# Nanobody design against a Quercus RNase H type-1 domain-containing protein

Target, an RNase H type-1 domain-containing protein from Quercus: MEDVGLMVTTAWGIWTNRNEVRHGKSRKPASVLVGWTKELLENFVMANHSTRPFKDPVEAIWQPPKPSWYKANTNGAVYTQQKETGIGVVIRDHHGEVVAALSKRIKAPLGAVEVEAKAMEEGVRFAWEMGIRDCLFESDSLTVVNAMQRRIEPPSSIINVINGSLSQLYRFREVNFSHVGRSGNKAAHTLAQFAKSVPDQHAWVEEILDCIEGLVAQDVM

Starting nanobody, numbered sequentially along the chain: QVQLQESGGGLVQAGGSLRLSCAASERLDDFAAMGWFRQGPGKEREFAAAIALYTGTTYYADSVKGRFTISRDNDKNTVYLQMNSLKPDDTAVYYCAAGESARFGIRYDPSLVDYWGQGTQVTVSS

The predicted pose of the binder on its target:
């Protein structure tokens, strides 16, 4: 049985986009639309003043992109003992098949949000290098996703990396960003961990890597 | 129309060196990658080296790793292949390759190349 009540909240997300005109400034992404819908819901339902609208559900399950698009999942890992970090990128088509993957070692002890921003930056660069022009970039870091969607001003520690990534998006025909829960980003995380085993970086094209084979299979059922 | 022009081929003794050049008719940053394939007598065209032009990442076939170095000069729209410690098995026609992706340098797959040069002969005598 579907929850018809969710339909009202979702439809309101589309609604908020129309109110951006009152600022007369840059268009807001879909994430702002959702936020505006929540505020509008509070206006309509004043009777629930002690009850807040629910937060957007965290996507717990990886979902394939729409046809003709690719999805690039990015993740970072901190290697405390080595005082290094790593990033992983997995790019899949609408069938969930891996078209390219990257593991890259970073010889610097980045913090958690910094490594996730760096992973997004590398994901944008790598997708373009693989010839991908229509891409949904996905991370389990809500801060990084919101920054790339221009919903927030990036924290000072990642602002240069985020702005650098945003400056590269013009090379793509279509770009979007999404957030997924950690359970839906395990393949990218595994590649971020694998990066400690490479001297610099390693890339794969159209092959199934042993270390993520089971995770990729689970993502498509 | 994209044109790639190789130069620098020739005859060299085993153990010697050559530097190949590939000049592009367009800016290097219009390509995702450039590189080199080679075709020895009676053999298929095989990958030698590539460089991803945005990141500078380099890729080498195992047979040339440590001996060949790929580099670029964006101001001259030119990619170079420095070939050291040459062996008779390195004798081949060397073709410049360019692509809208760097995939040909990861899969070693000539069918993924978008643009080819005319080739330059390298002959290594024993």
């Amino acid at each position: 049985m579907e929850d018809v009540g969710l339909m009202v909240t979702t439809a309101w997300g589309i609604w908020t986009n129309r109110n951006e005109v009152r600022h007369g400034k840059s268009r807001k992404p879909a994430s702002v639309l959702v936020g505006w819908t929540k505020e509008l819901l509070e206006n309509f339902v004043m009777a629930n003043h002690s009850t807040r609208p629910f937060k957007d559900p965290v996507e717990a399950i990886w979902q394939p992109p729409k046809p003709s698009w690719y999805k690039a999942n990015t993740n970072g890992a901190v290697y405390t003992q080595q005082k290094e970090t790593g990033i992983g990128v997995v790019i899949r088509d609408h069938h969930g098949e891996v078209v390219a993957a990257l593991s890259k070692r970073i010889k610097a002890p980045l913090g958690a949000v910094e490594v996730e921003a760096k992973a997004m930056e590398e994901g944008v660069r790598f997708a373009w290098e693989m010839g991908i022009r229509d891409c949904l970039f996905e991370s389990d870091s809500l801060t990084v996703v919101n920054a790339m969607q221009r919903r927030i001003e990036p924290p000072s520690s990642i602002i240069n990396v985020i702005n650098g990534s945003l400056s590269q998006l013009y090379r793509f025909r279509e770009v979007n960003f999404s957030h997924v829960g950690r359970s839906g980003n395990k393949a990218a995380h595994t590649l971020a961990q694998f990066a400690k085993s490479v001297p610099d970086q390693h890339a794969w094209v159209e092959e199934i890597l042993d270390c993520i084979e089971g995770l990729v299979a689970q993502d498509v059922m | 129309q994209v044109q790639l022009q190789e130069s620098g081929g020739g005859l060299v003794q085993a153990g010697g060196s050559l530097r190949l050049s590939c000049a592009a008719s367009e800016r290097l940053d219009d390509f995702a990658a450039m590189g080199w394939f080679r075709q020895g007598p009676g053999k298929e065209r095989e990958f030698a080296a590539a460089i991803a032009l945005y990141t500078g990442t380099t890729y080498y076939a195992d047979s040339v790793k440590g001996r060949f170095t790929i580099s670029r000069d964006n101001d001259k729209n030119t990619v170079y292949l420095q070939m050291n410690s040459l062996k008779p098995d390195d004798t081949a026609v060397y073709y410049c390759a360019a692509g809208e992706s760097a995939r040909f340098g990861i899969r070693y797959d000539p069918s993924l190349v978008d643009y080819w040069g005319q080739g330059t002969q390298v002959t290594v005598s024993s």

All structures and effects described here were predicted by a model and, however plausible, were not checked by experiment.

## CDR3 beside target M130

The predicted effect of S101F+R103K on binding, judged against the starting design, was neutral. In CDR3, S101 had rested on target M130, while R103 had touched M130 and V205, hydrogen-bonded to the M130 backbone and formed a salt bridge with E206. The variant docked differently, with F101 finding no lasting partner and K103 lying against target M130 and G131. The contacts did not explain why the losses cost so little. The starting design remained the baseline.

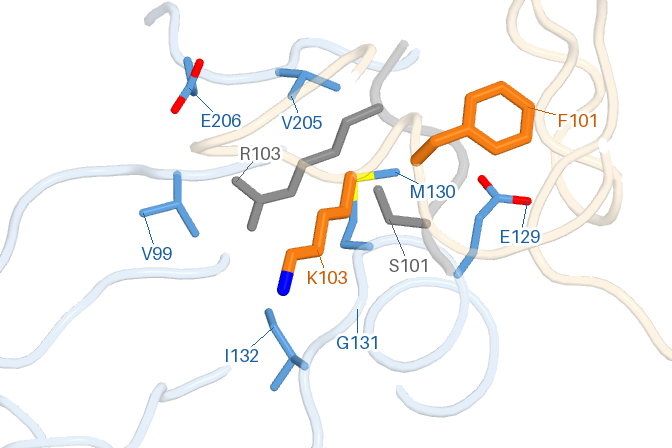
R103K+S101F near target M130, G131, V205 and E206, with old side chains gray, new ones orange and target residues blue. In every panel, a dashed line is a polar contact in that particular model; some don't hold up in repeat predictions, and the text doesn't count them.

## CDR2 and CDR1 along the target's strand and helix

The T57F variant's predicted binding was stronger than the baseline's. T57 in CDR2 had only grazed target Q201, whereas the phenyl ring lay along Q201, H202 and A203, probably benefiting from a broad surface that threonine could not cover. The pose shifted: binder Y54 traded its hydrogen bond to target Q168 for one to E122, binder A52 and the Y54 backbone engaged target E129, and CDR3 gave up some packing. T57F entered the baseline.

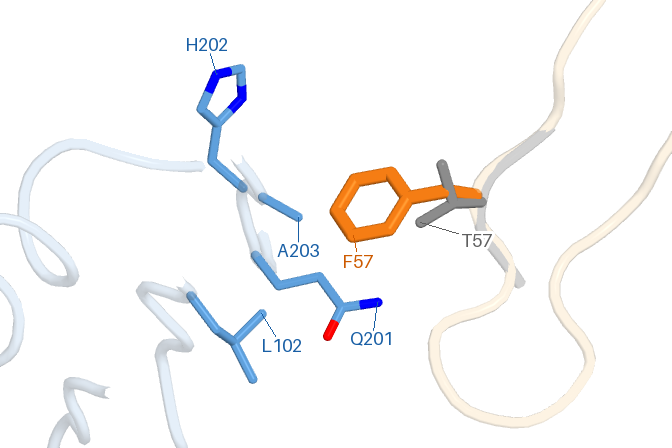
T57F beside target L102, Q201, H202 and A203, with the old binder laid onto the new pose.

A32M probably left the binder holding the target far less tightly. A32 in CDR1 had nestled against W128 and E129 on the target helix, and with methionine no reliable complex could be modelled. The space there seemed to fit a methyl group but not a long side chain, and alanine stayed.

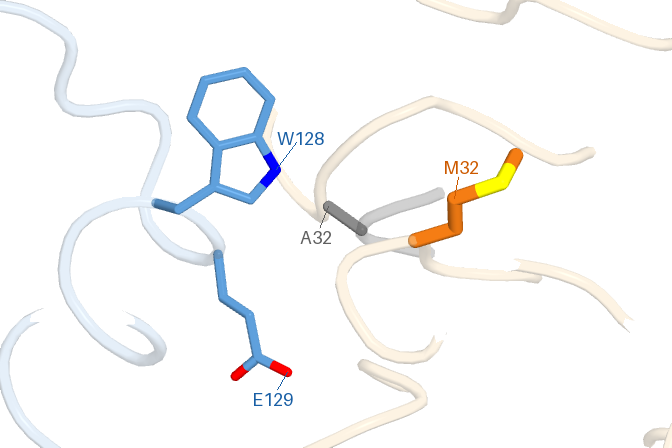
A32M next to target W128 and E129.

For F57Y, predicted target binding was preserved. Tyrosine hydrogen-bonded to target K104 and Q201 and still leaned on Q201, but left H202 and A203. In the shifted pose, binder Y54 swung from target E122 back to Q168. The new polar contacts apparently just offset what was lost, and the baseline kept F57.

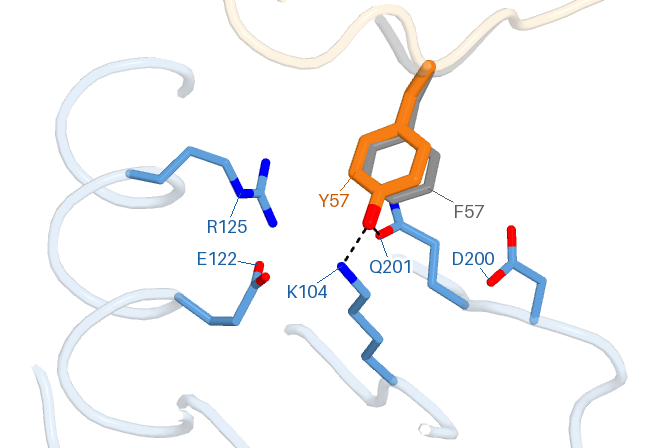
F57Y near target K104, D200 and Q201, with the old binder laid onto the new pose.

## CDR3 near the target's R133 loop

With Y59Q+E100D, predicted binding improved. Neither tyrosine nor glutamine at CDR2 position 59 kept a regular hold on the target. In CDR3, D100 made the same hydrogen bond to target R133 as E100, through its backbone. Meanwhile, binder F57 exchanged target Q201 and H202 for V205, a nonpolar partner well suited to its ring. That may have helped, but the changed residues' own contacts did not explain the gain, and neither could be credited alone. Both were carried forward.

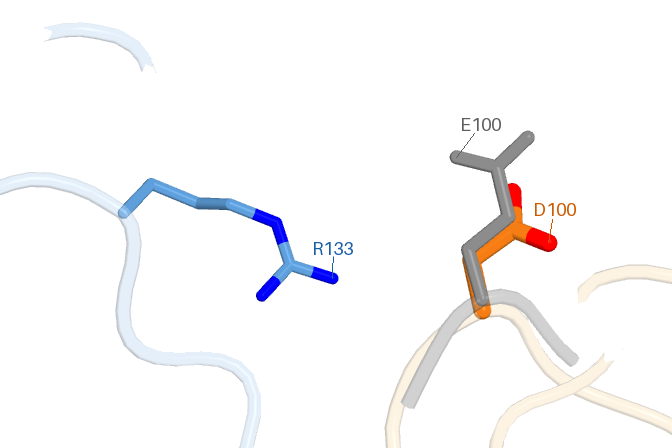
E100D beside target R133.

The R103V variant's engagement with the target likely faded sharply. R103 had donated a hydrogen bond to the backbone of target M130; valine could only rest against that residue, and the pose moved. Since lysine had been tolerated alongside S101F without that bond, length or positive charge may have mattered more than the bond itself. R103 was retained.

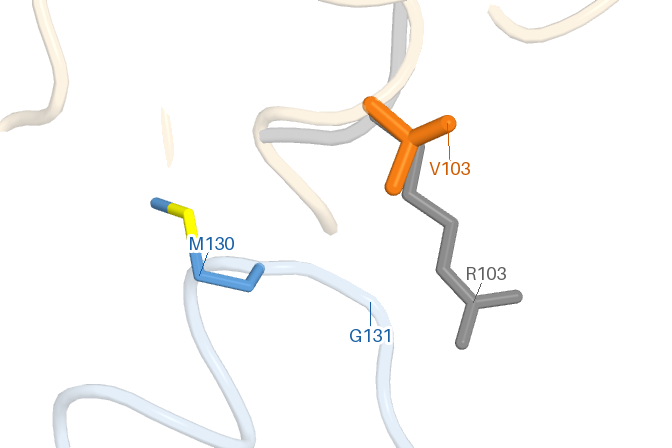
R103V near target M130 and G131, with the old binder laid onto the new pose.

## The CDR2 tip around target E129

The computed effect of Y54D on binding, relative to the baseline, was a large reduction. Y54 had lain against target E122 and R125, hydrogen-bonding to E122 and, through its backbone, to E129. The aspartate variant yielded no trustworthy pose. Removing the ring and placing a negative charge near two target glutamates plausibly both hurt, so Y54 stayed.

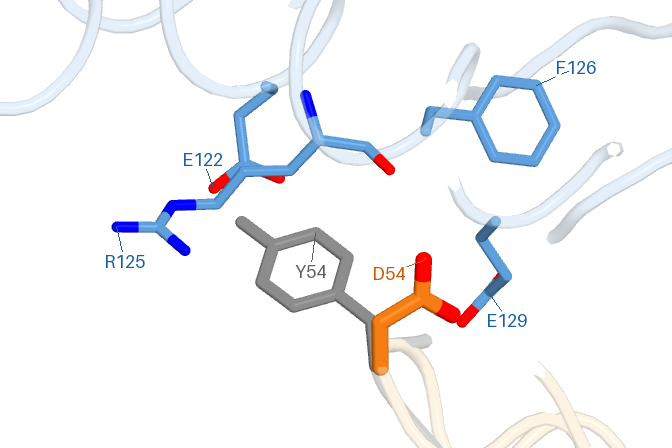
Y54D near target E122, R125, F126 and E129, with the variant laid onto the earlier design's pose.

The T55Q variant's modelled binding was far weaker than the baseline's. T55 had been tucked among target L102, F126 and E129, with backbone hydrogen bonds to E129 and Q201 and a side-chain bond to E129. With glutamine, the binder could not be placed with confidence. Although also polar, glutamine was probably too long for this recess, and the change was dropped.

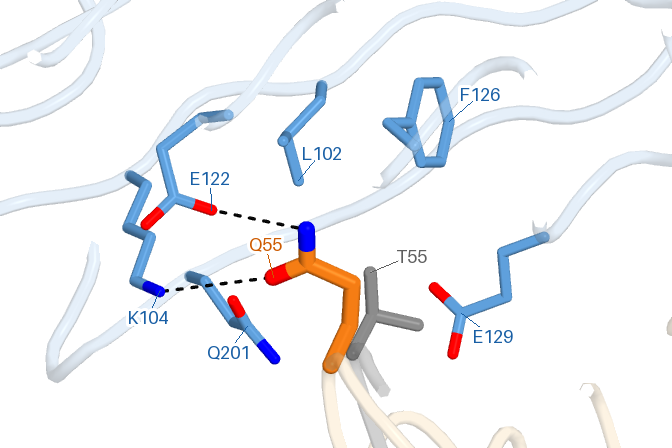
T55Q among target L102, F126, E129 and Q201.

D30H+T55G probably left the binder gripping the target much more loosely. D30 in CDR1 had merely brushed target W128, while T55 had made the close contacts just described. No dependable pose emerged. Loss of the hydroxyl that bonded to target E129 was the more obvious suspect, but the histidine could also have contributed. Neither change was kept.

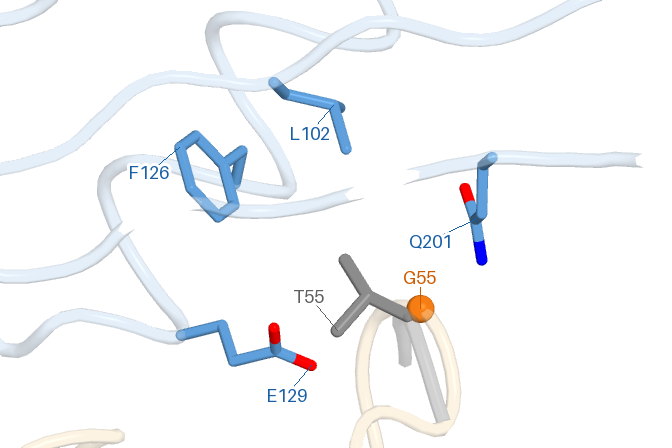
T55G near target L102, F126, E129 and Q201, with the variant laid onto the earlier design's pose.

For G56L, predicted target binding was greatly diminished. Glycine and leucine alike only skimmed target Q201, so the contacts offered no explanation. One possibility was that the CDR2 tip needed a backbone shape that glycine adopts more easily than leucine. G56 remained.

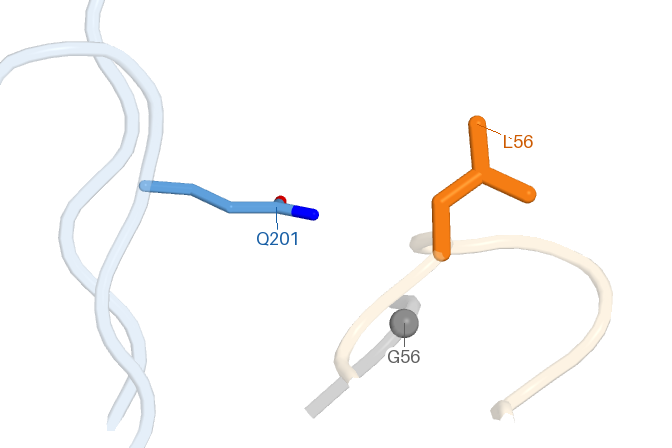
G56L beside target Q201.

With T55S, modelled binding improved. Serine kept the hydrogen bonds to target E129 and Q201 and the contact with F126, while giving up threonine's packing against L102 and E129. Nearby, the backbone of binder L53 gained a hydrogen bond to target E129. Shedding a methyl group while keeping the hydroxyl may have let the loop settle more closely around that glutamate. T55S joined the baseline.

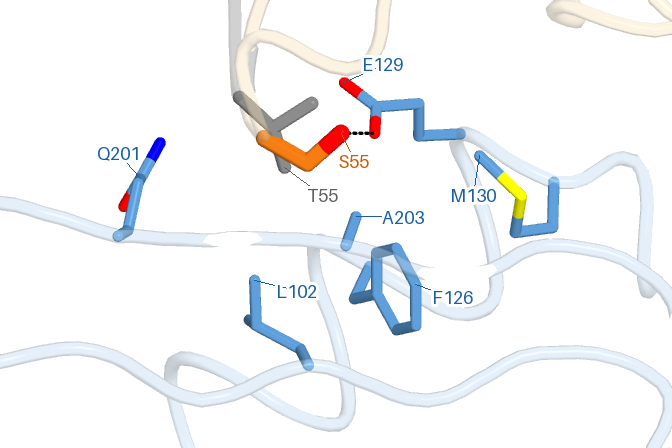
T55S among target L102, F126, E129 and Q201.

## The flanks of the CDR2 tip

The A32I variant's engagement with the target likely fell away steeply. Where alanine had fitted against target W128 and E129, the branched isoleucine gave no credible complex. As with methionine, a larger nonpolar group seemed to crowd the helix, and A32 was kept.

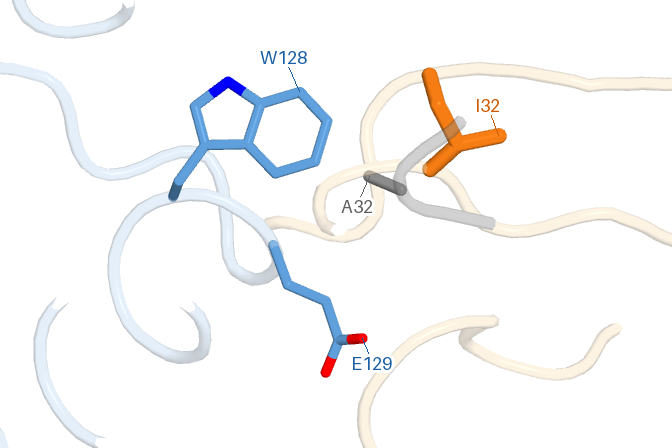
A32I next to target W128 and E129, with the variant laid onto the earlier design's pose.

The predicted effect of F57T on binding, set against the baseline, was a reduction. The ring had covered target A203 and V205, but threonine made only glancing contact with Q201. The pose shifted, and binder A32, A52 and L53 all lost their contacts with target E129, which extra packing by Y54 and S101 did not make up for. The ring thus appeared to help seat the whole loop, and F57 stayed.

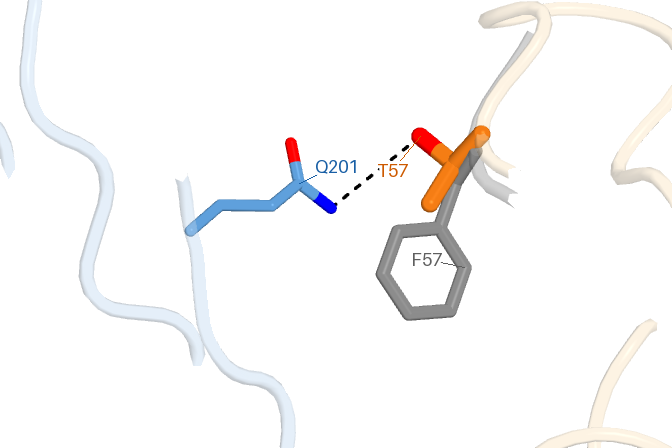
F57T near target Q201, with the old binder laid onto the new pose.

The S55T+I106R variant's computed binding was weaker than the baseline's. Threonine again pressed on target E129, and binder L53 lost its backbone bond to that residue. In CDR3, I106 had rested on target V205; arginine kept that contact, hydrogen-bonded to the V205 backbone and formed a salt bridge with E207. In the shifted pose, binder R103 also paired with target E206. Given the earlier T55S result, threonine probably accounted for at least part of the decline, while the effect of I106R alone stayed unknown. Neither was adopted.

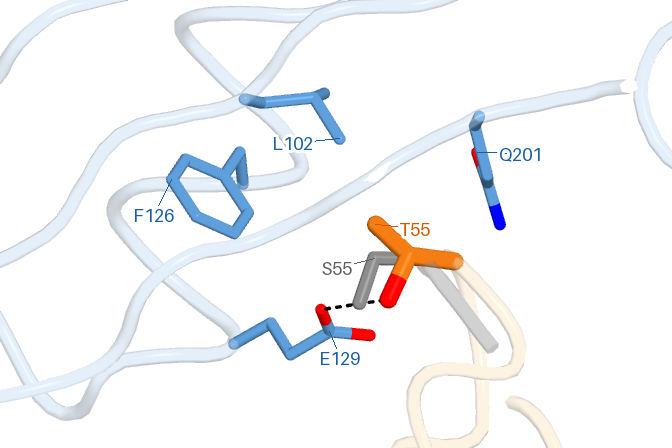
S55T among target L102, F126, E129 and Q201, with the old binder laid onto the new pose.

D29E probably left the binder holding the target about as tightly as before. D29 in CDR1 had only just reached target R171, and glutamate made no persistent contact. Little seemed to depend on this peripheral interaction, and the baseline was unchanged.

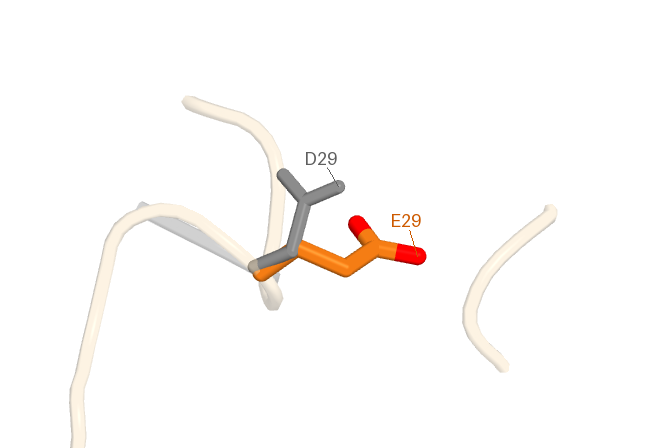
D29E with the old binder laid onto the new pose and no target residue close enough to be drawn.

## The interface as a whole

The best design carried T55S+T57F+Y59Q+E100D. It had a confidently modelled interface and was predicted to bind far better than the starting nanobody.

Its sequence: QVQLQESGGGLVQAGGSLRLSCAASERLDDFAAMGWFRQGPGKEREFAAAIALYSGFTQYADSVKGRFTISRDNDKNTVYLQMNSLKPDDTAVYYCAAGDSARFGIRYDPSLVDYWGQGTQVTVSS

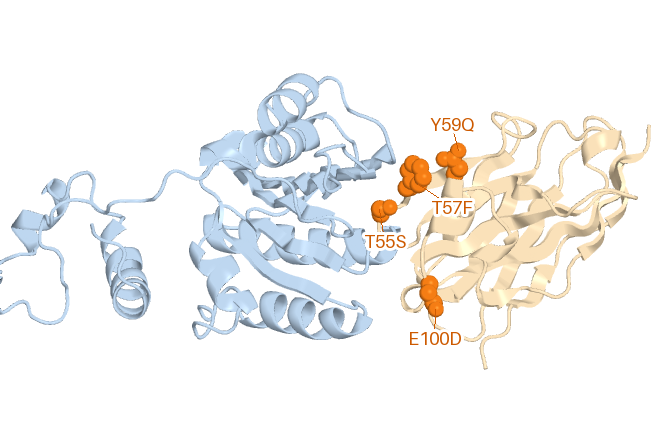
The final complex, with the target pale blue, the binder pale orange and side chains that differ from the start shown as orange spheres.

The predictions favored a binder built around target E129, which was held by the backbones of binder residues 53, 54, 55 and 102 and by the S55 hydroxyl. Close to it, small side chains did best: alanine at 32, serine ahead of threonine at 55, and glycine at 56. Aromatic rings suited both sides of the CDR2 tip, with tyrosine at 54 against target E122 and R125, and phenylalanine at 57 over target A203 and V205, where tyrosine had done about as well.

CDR3 completed the site, with the D100 backbone bonded to target R133, I106 on target V205 and R107 paired with target E206. A long, basic residue seemed preferable at 103, although it was not among the final design's steady contacts. The predictions argued against added bulk at 32, 55 or 56, an acid at 54, a short nonpolar residue at 103 and loss of the ring at 57. Extra hydrogen bonds or salt bridges were not enough to improve predicted binding in variants that also lost contacts with target E129.